# Designing an antibody Fv against a Paenibacillus HPr domain-containing protein

Target, the HPr domain-containing protein from Paenibacillus: MKALKITMQTDGFPVLFAKQLSQAAAAYTSEIRIIWEERNIISDVKSILGLMALEVKKGTVLTLTFDGSDEEQAMELEKLFE

Starting Fv, numbered sequentially along each chain: VH: QVQLQESGPGLVKPSETLSLTCTVSGGSISRSDFSQGWIRQPPGKGLEWIGSILSRDLTSYNPSLKSRVTISVDTSKNQFSLKMNSMTAADTAVYYCARYKALELSPVNTKYLLVPLYWGQGTLVTVSS VL: QSALTQPPSVSGAPGQRVAISCTGSSAYIGAGEGVHWYQQLPRTAPKLLIYGNTIRLSGVPDRFSGSQSGTSASLVITGLQPEDEADYFCQSFDSTLNNKVFGTGTKVTVL

Predicted structure:
Amino acid sequence: MKALKITMQTDGFPVLFAKQLSQAAAAYTSEIRIIWEERNIISDVKSILGLMALEVKKGTVLTLTFDGSDEEQAMELEKLFE
Amino acid sequence: QVQLQESGPGLVKPSETLSLTCTVSGGSISRSDFSQGWIRQPPGKGLEWIGSILSRDLTSYNPSLKSRVTISVDTSKNQFSLKMNSMTAADTAVYYCARYKALELSPVNTKYLLVPLYWGQGTLVTVSS
Amino acid sequence: QSALTQPPSVSGAPGQRVAISCTGSSAYIGAGEGVHWYQQLPRTAPKLLIYGNTIRLSGVPDRFSGSQSGTSASLVITGLQPEDEADYFCQSFDSTLNNKVFGTGTKVTVL
């Protein structure tokens, strides 16, 4: 399993970003999750509904996890949070 | 079946460092749908969350304790640990280790919640001269 | 301080209904993660009963139910049994403290 921290650039996940991120994540076979550790919430990054259900604020730090055969390659998704 | 066991000293002097270890049996500590944590309870009082750890560098701490708390994991021993510096009498409590599991909150949203399903029996730590 | 407020004690005869309130600010009750409820029997570790306001764990009797409205959550025990005599704690996230906060606790006494 690989993991990294990201900082939200927006309040929540707007539908266009949720679609972009989930579609990019779907290219990988790894399980890709976003974890809001302070609130014990986990969402599947490949799910638009799972992303949009996170009501995070701009500046919130979240953890991305990548678990699978292509987990190293899947870490490129971090770039979408810049 | 998953079991947790706390180990460490029951008595700590003021200003010293508490060091506790939790040994997990019946399941791997390294699974991504689990996290490990520490919760304490002063005698006759309520519960206080101390912090949790998913992996070596993925920790979350109670902001009021963060400056003096370190939680770590040793996957080779299937253990996780608590260090708490600068202990005072106010830190006298039963210390529980707990294992959080990701449970489904909504099948429609693929949303999960980490909840503390597994608890150790607790260990009383007394801070006294 | 911003602890979740619970009544110190409630009591009922066997078979009766008791309710335990858990009150906080609107900032941290009714959020997406909801309120969790724990039972603590004497000299034992807490046990999670209900998470996400209403979801019972497997093995928890259906006489235990949870609800949330506004800044308040409630645990209801119907058909009160002698073995339900315990301390009960709510838990939620407090966004003002940025912390996972437990309630003050309620002792349930079975008369």

All structures and effects described here come from computational prediction, and none has been confirmed by experiment.

1. VH Y100, in CDR-H3, packs against N40 on a target strand. What does the mutation Y100R do? Predicted affinity is higher, and this mutant becomes the best design so far. The arginine forms a salt bridge with target E37 and a hydrogen bond to N40. VH S52 and VL K100 also engage E37, while VH L113 loses its packing on target I41 and VH L114 loses a hydrogen bond to N40. A long, positive side chain probably suits this site because it reaches both the acidic loop and the neighbouring amide.

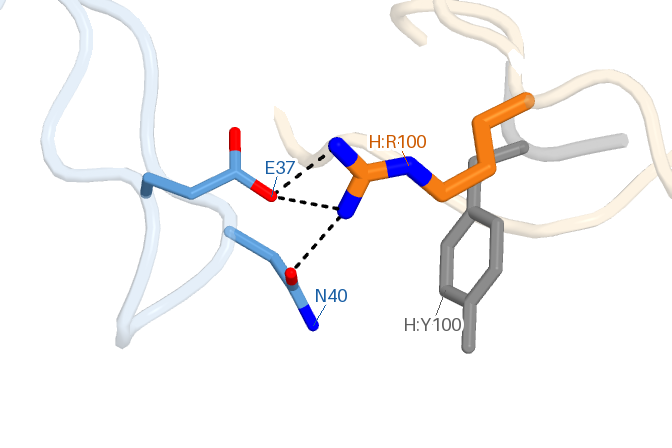
VH Y100R beside target E37 and N40, with the old side chain in gray, the new one in orange and target residues in blue. Here and below, any dashes link polar atoms that lie close in one sampled model; only those that persist from model to model count as bonds in the text.

2. VH L58, in CDR-H2, rests on target strand residues A3, K5 and T63, while VH N109, in CDR-H3, only grazes target S47, L49, G50 and A53. How do L58F and N109L fare together? The modelled interface improves, and both mutations are carried forward. F58 adds target L4 to the old contacts, L109 packs on the helical L49 and A53, and VH L54 settles against target I35. Better nonpolar packing is the likely reason, though the credit cannot be divided between the mutations.

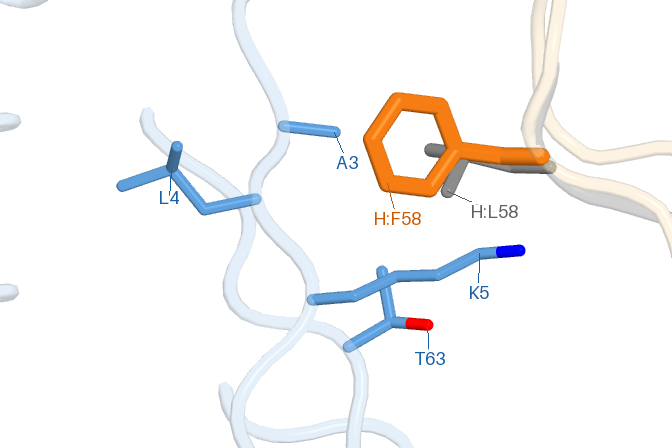
VH L58F with target A3, L4, K5 and T63.

3. VH S35, in CDR-H1, makes no lasting contact with the target. Does S35A matter? Its predicted effect is negative, so the serine stays. The alanine makes no steady contact either, and VH L54 loses its packing on target I35. The hydroxyl may help support the binding loops, but the contacts do not establish a cause.

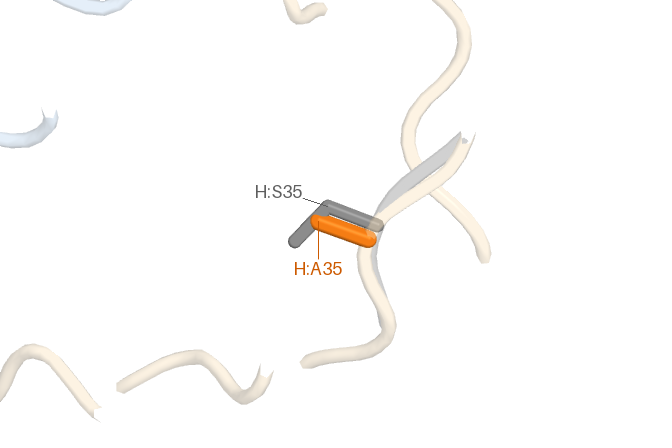
VH S35A, with no target residue near enough to be drawn.

4. VH S52, in CDR-H2, hydrogen-bonds to target E37. What follows from S52V? Predicted affinity is about the same, and the mutation is not kept. Valine merely brushes E37 and VH L54 leaves target I35, while VL K100 gains a backbone hydrogen bond with target E38. The serine's bond seems dispensable, or the new one makes up for it.

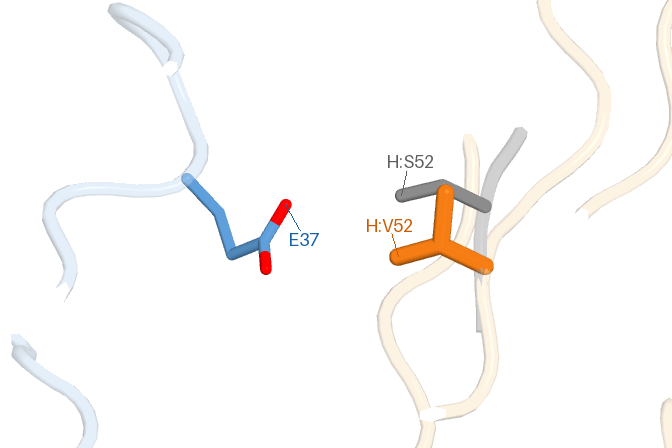
VH S52V next to target E37.

5. VH F58 covers target A3, L4, K5 and T63, and VH L109 packs on target L49 and A53. What happens with F58Y plus L109N? The modelled interface deteriorates sharply, and the pair is dropped. Y58 hydrogen-bonds to the backbone of A3 and L4 but no longer packs on T63, and N109 hardly reaches L49. Losing the leucine's hydrophobic contact with the helix is a plausible cause, although the tyrosine may also be responsible.

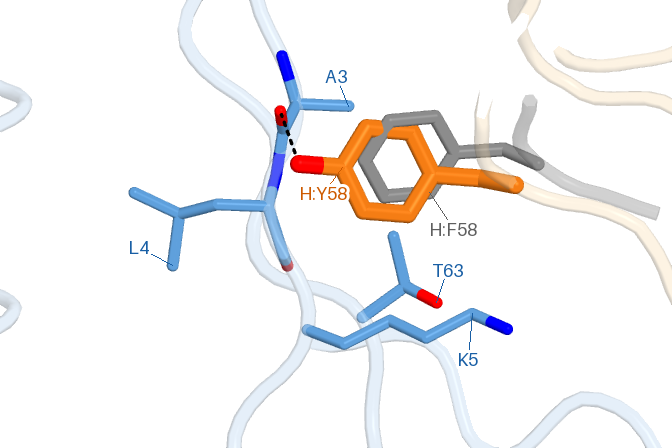
VH F58Y with target A3, L4, K5 and T63.

6. VH L113, in CDR-H3, lies against target N40. What is the effect of L113D? Predicted affinity is far lower, and the leucine stays. The complex can no longer be modelled with confidence, so no new contacts can be assigned. L113 sits between VH Y112 and L114, whose backbones pair with the target strand, and a charge that is costly to strip of water may upset that pairing.

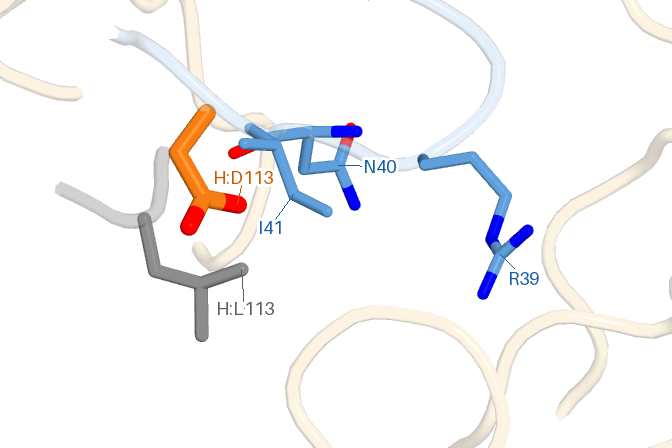
VH L113D laid onto the earlier design's pose, near target R39, N40 and I41.

7. VH R100 makes a salt bridge with target E37 and a hydrogen bond to N40. How does R100S compare? The predicted effect is strongly negative, with no reliable placement of the Fv, so arginine is retained. Serine has neither the charge nor the length to span those residues. Since the starting tyrosine at least packs on N40, reach probably matters here as well as charge.

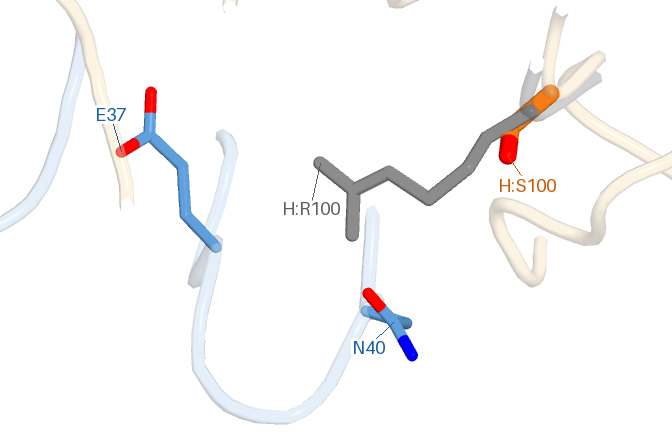
VH R100S with target E37 and N40.

8. VH S60, in CDR-H2, packs on target E37. What does S60D bring? The modelled interface deteriorates, and the mutation is set aside. The aspartate still touches E37, but VH S52 loses its hydrogen bond to that residue, and packing disappears between VH L114 and target N40 and between VL E33 and target R39. Repulsion from the acidic E37 and E38 is the likely explanation.

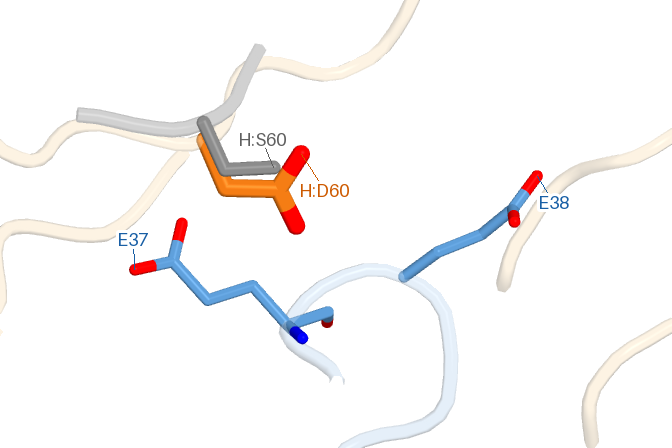
VH S60D beside target E37 and E38.

9. VH F58 lays its ring across target A3, L4, K5 and T63. What comes of F58A? Predicted affinity hardly moves, and the best design so far keeps F58. Alanine scarcely touches A3 and T63, but VH T59 gains a backbone hydrogen bond to K5, and VL N99 and K100 make new contacts with target E38. The ring thus appears optional, perhaps because other contacts compensate. This hints, without proof, that N109L matters more than L58F in mutant 2.

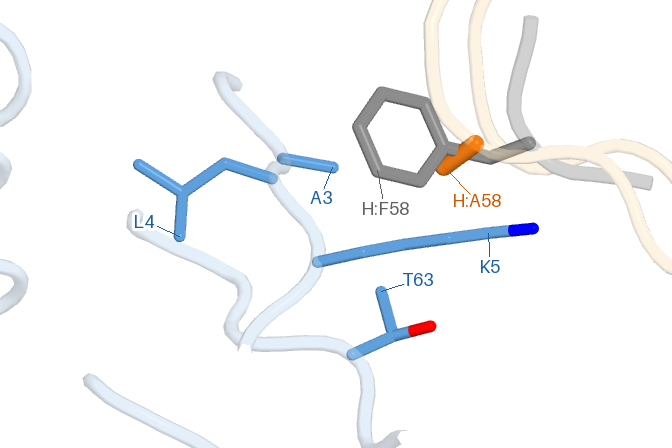
VH F58A with target A3, L4, K5 and T63.

10. VH D57, in CDR-H2, lightly touches target K5. What does D57R change? Predicted affinity is lower, so the aspartate remains. The arginine only skims target A3, while VH S32 loses a hydrogen bond to target D67 and VH L54 comes off target M1. A positive charge near K5 may push this edge of the interface out of place.

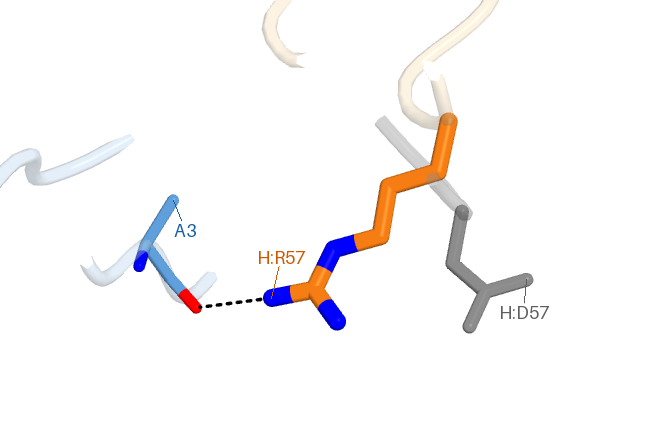
VH D57R near target A3.

11. VH L54, in CDR-H2, packs on target M1 and I35, and VH Y112, in CDR-H3, forms a backbone hydrogen bond with target I42. How does the mutant with L54V and Y112F perform? The predicted effect is negative, and neither mutation is kept. V54 holds I35 but loses M1, F112 preserves the backbone bond, and VH L109 slips off target L49. Reduced hydrophobic packing may explain the result, but a role for the tyrosine hydroxyl cannot be excluded.

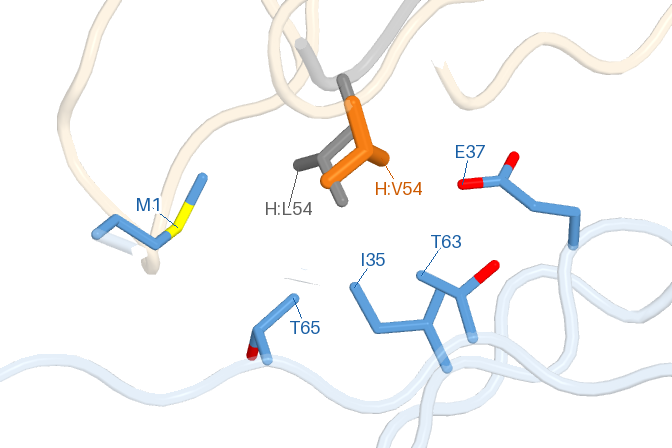
VH L54V with target M1, I35, E37, T63 and T65.

12. VH S60 touches target E37, and VH K111, in CDR-H3, packs on target I41. What do S60Y and K111L do in combination? The modelled interface improves greatly, making this the best design so far. Y60 packs on both E37 and E38, and L111 lies against target S43. VH Y112 now packs on I42, while VH L109 gives up target A53 and gains a backbone hydrogen bond with G50. Tyrosine probably covers the acidic loop without repelling it, and leucine may fit better than a charge between the strand and the nonpolar helix. Their separate contributions are unknown.

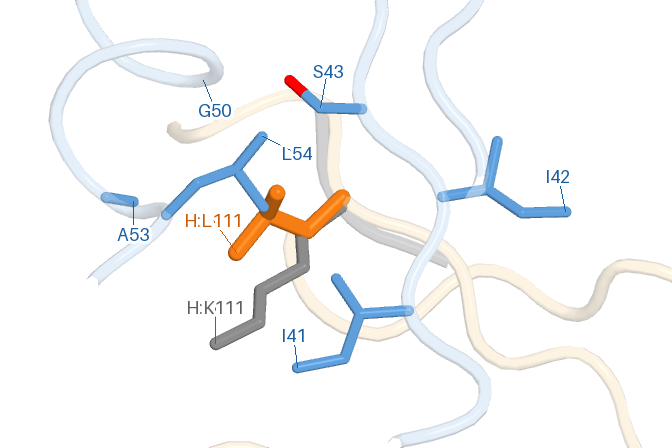
VH K111L with target I41, I42, S43, G50, A53 and L54.

13. VH S55, in CDR-H2, has no consistent target contact, and VL F93, in CDR-L3, packs on target E38 and R39. What results from S55A with F93Y? The predicted effect is neutral, and neither is adopted. A55 just grazes target M1, and Y93 packs as the phenylalanine does. The similar contacts fit the similar outcome.

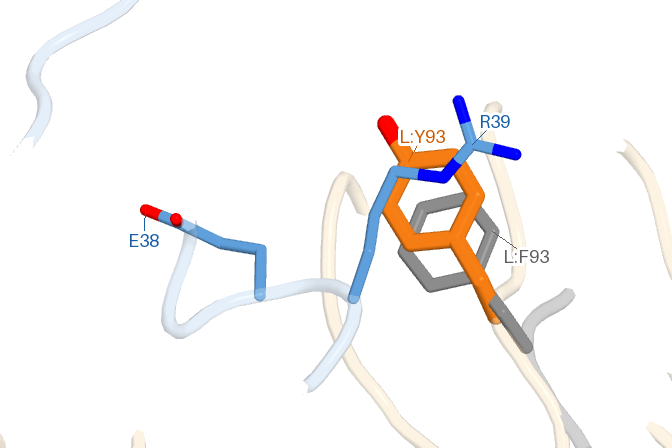
VL F93Y against target E38 and R39.

14. VH F58 sits on target A3, L4, K5 and T63, and VH L113 on target N40. Where does combining F58Y and L113P lead? Predicted affinity is much lower, the binding arrangement becomes uncertain, and both mutations are discarded. Proline restricts the backbone and could distort the CDR-H3 stretch that pairs with the target strand. However, F58Y also appears in mutant 5 and is not tested alone, so it may share the blame.

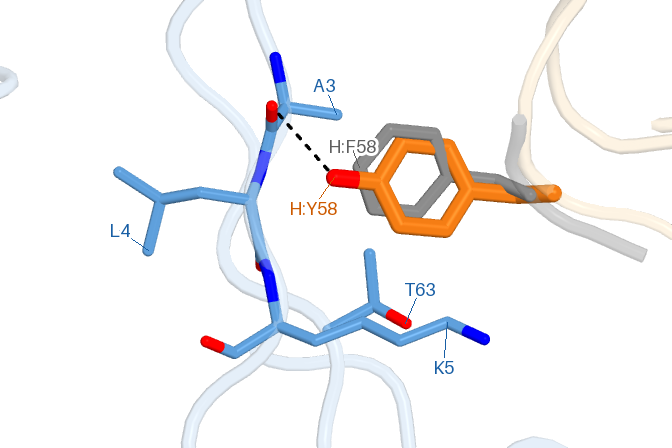
VH F58Y shown with target A3, L4, K5 and T63.

15. VL G32, in CDR-L1, makes only faint contact with target R39 and I41. What does G32I do? Predicted affinity is higher, giving a new best design so far. The isoleucine packs on R39, I41 and the target's helical L54, and VH T59 gains a backbone hydrogen bond to target K5. The branched side chain probably fills a nonpolar space that glycine leaves open.

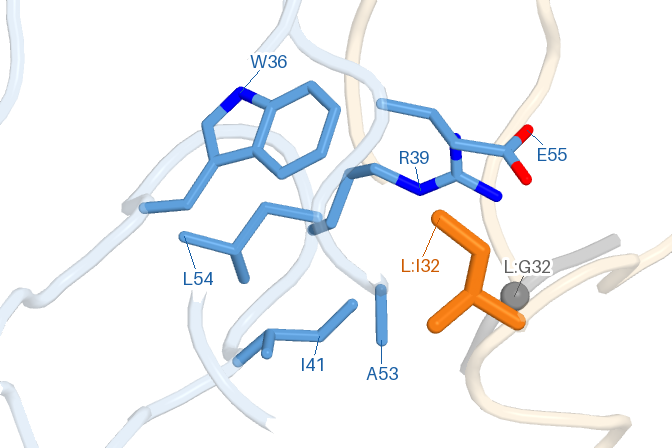
VL G32I with target W36, R39, I41, A53, L54 and E55.

16. VL F93 rests against target E38 and R39. How does F93Y behave by itself? The modelled interface is essentially unchanged, and phenylalanine stays. Tyrosine packs on the same residues, so its hydroxyl appears to add nothing, in agreement with mutant 13.

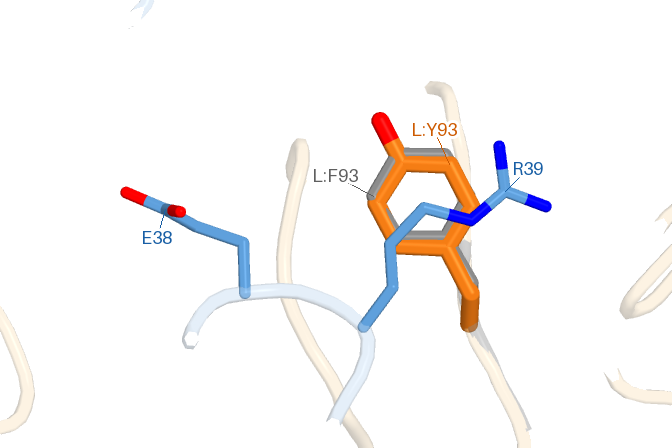
VL F93Y with target E38 and R39.

The best design overall is mutant 15, which carries VH L58F, S60Y, Y100R, N109L and K111L, together with VL G32I. Its interface is modelled with confidence, and its predicted affinity is far higher than that of the starting Fv.

Final design: VH: QVQLQESGPGLVKPSETLSLTCTVSGGSISRSDFSQGWIRQPPGKGLEWIGSILSRDFTYYNPSLKSRVTISVDTSKNQFSLKMNSMTAADTAVYYCARRKALELSPVLTLYLLVPLYWGQGTLVTVSS VL: QSALTQPPSVSGAPGQRVAISCTGSSAYIGAIEGVHWYQQLPRTAPKLLIYGNTIRLSGVPDRFSGSQSGTSASLVITGLQPEDEADYFCQSFDSTLNNKVFGTGTKVTVL

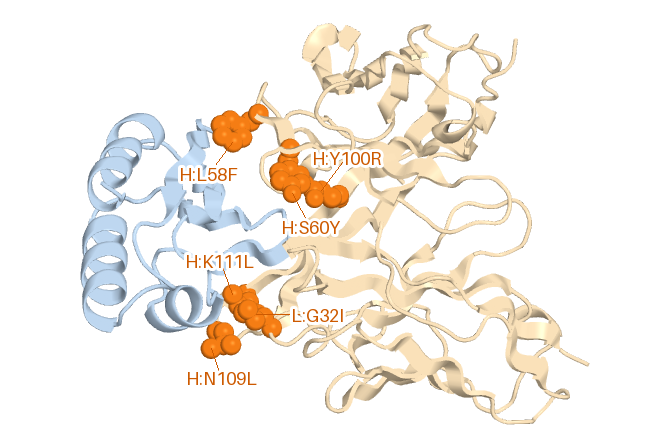
The final complex, with the target in pale blue, the binder in pale orange and side chains that differ from the start as orange spheres.

For this target, the predictions favor a CDR-H3 that runs along the strand from N40 to D44, held by backbone hydrogen bonds from VH T110, Y112 and L114, with leucine at VH 113. The target's acidic E37 and E38 loop suits a long, positive side chain at VH 100, supported by VL K100 and an uncharged aromatic at VH 60. Nearby, VL E33 pairs with target R39, and either phenylalanine or tyrosine serves at VL 93.

The predictions also favor hydrophobic side chains toward the target helix and adjoining strand: isoleucine at VL 32 and, on evidence from paired mutations, leucine at VH 109 and 111. VH 52 tolerates valine and VH 58 tolerates alanine. They weigh against aspartate at VH 60 or 113, serine at VH 100, arginine at VH 57 and alanine at VH 35. VH F58Y, L109N, L113P, L54V and Y112F also call for caution, though each is tested only alongside another mutation.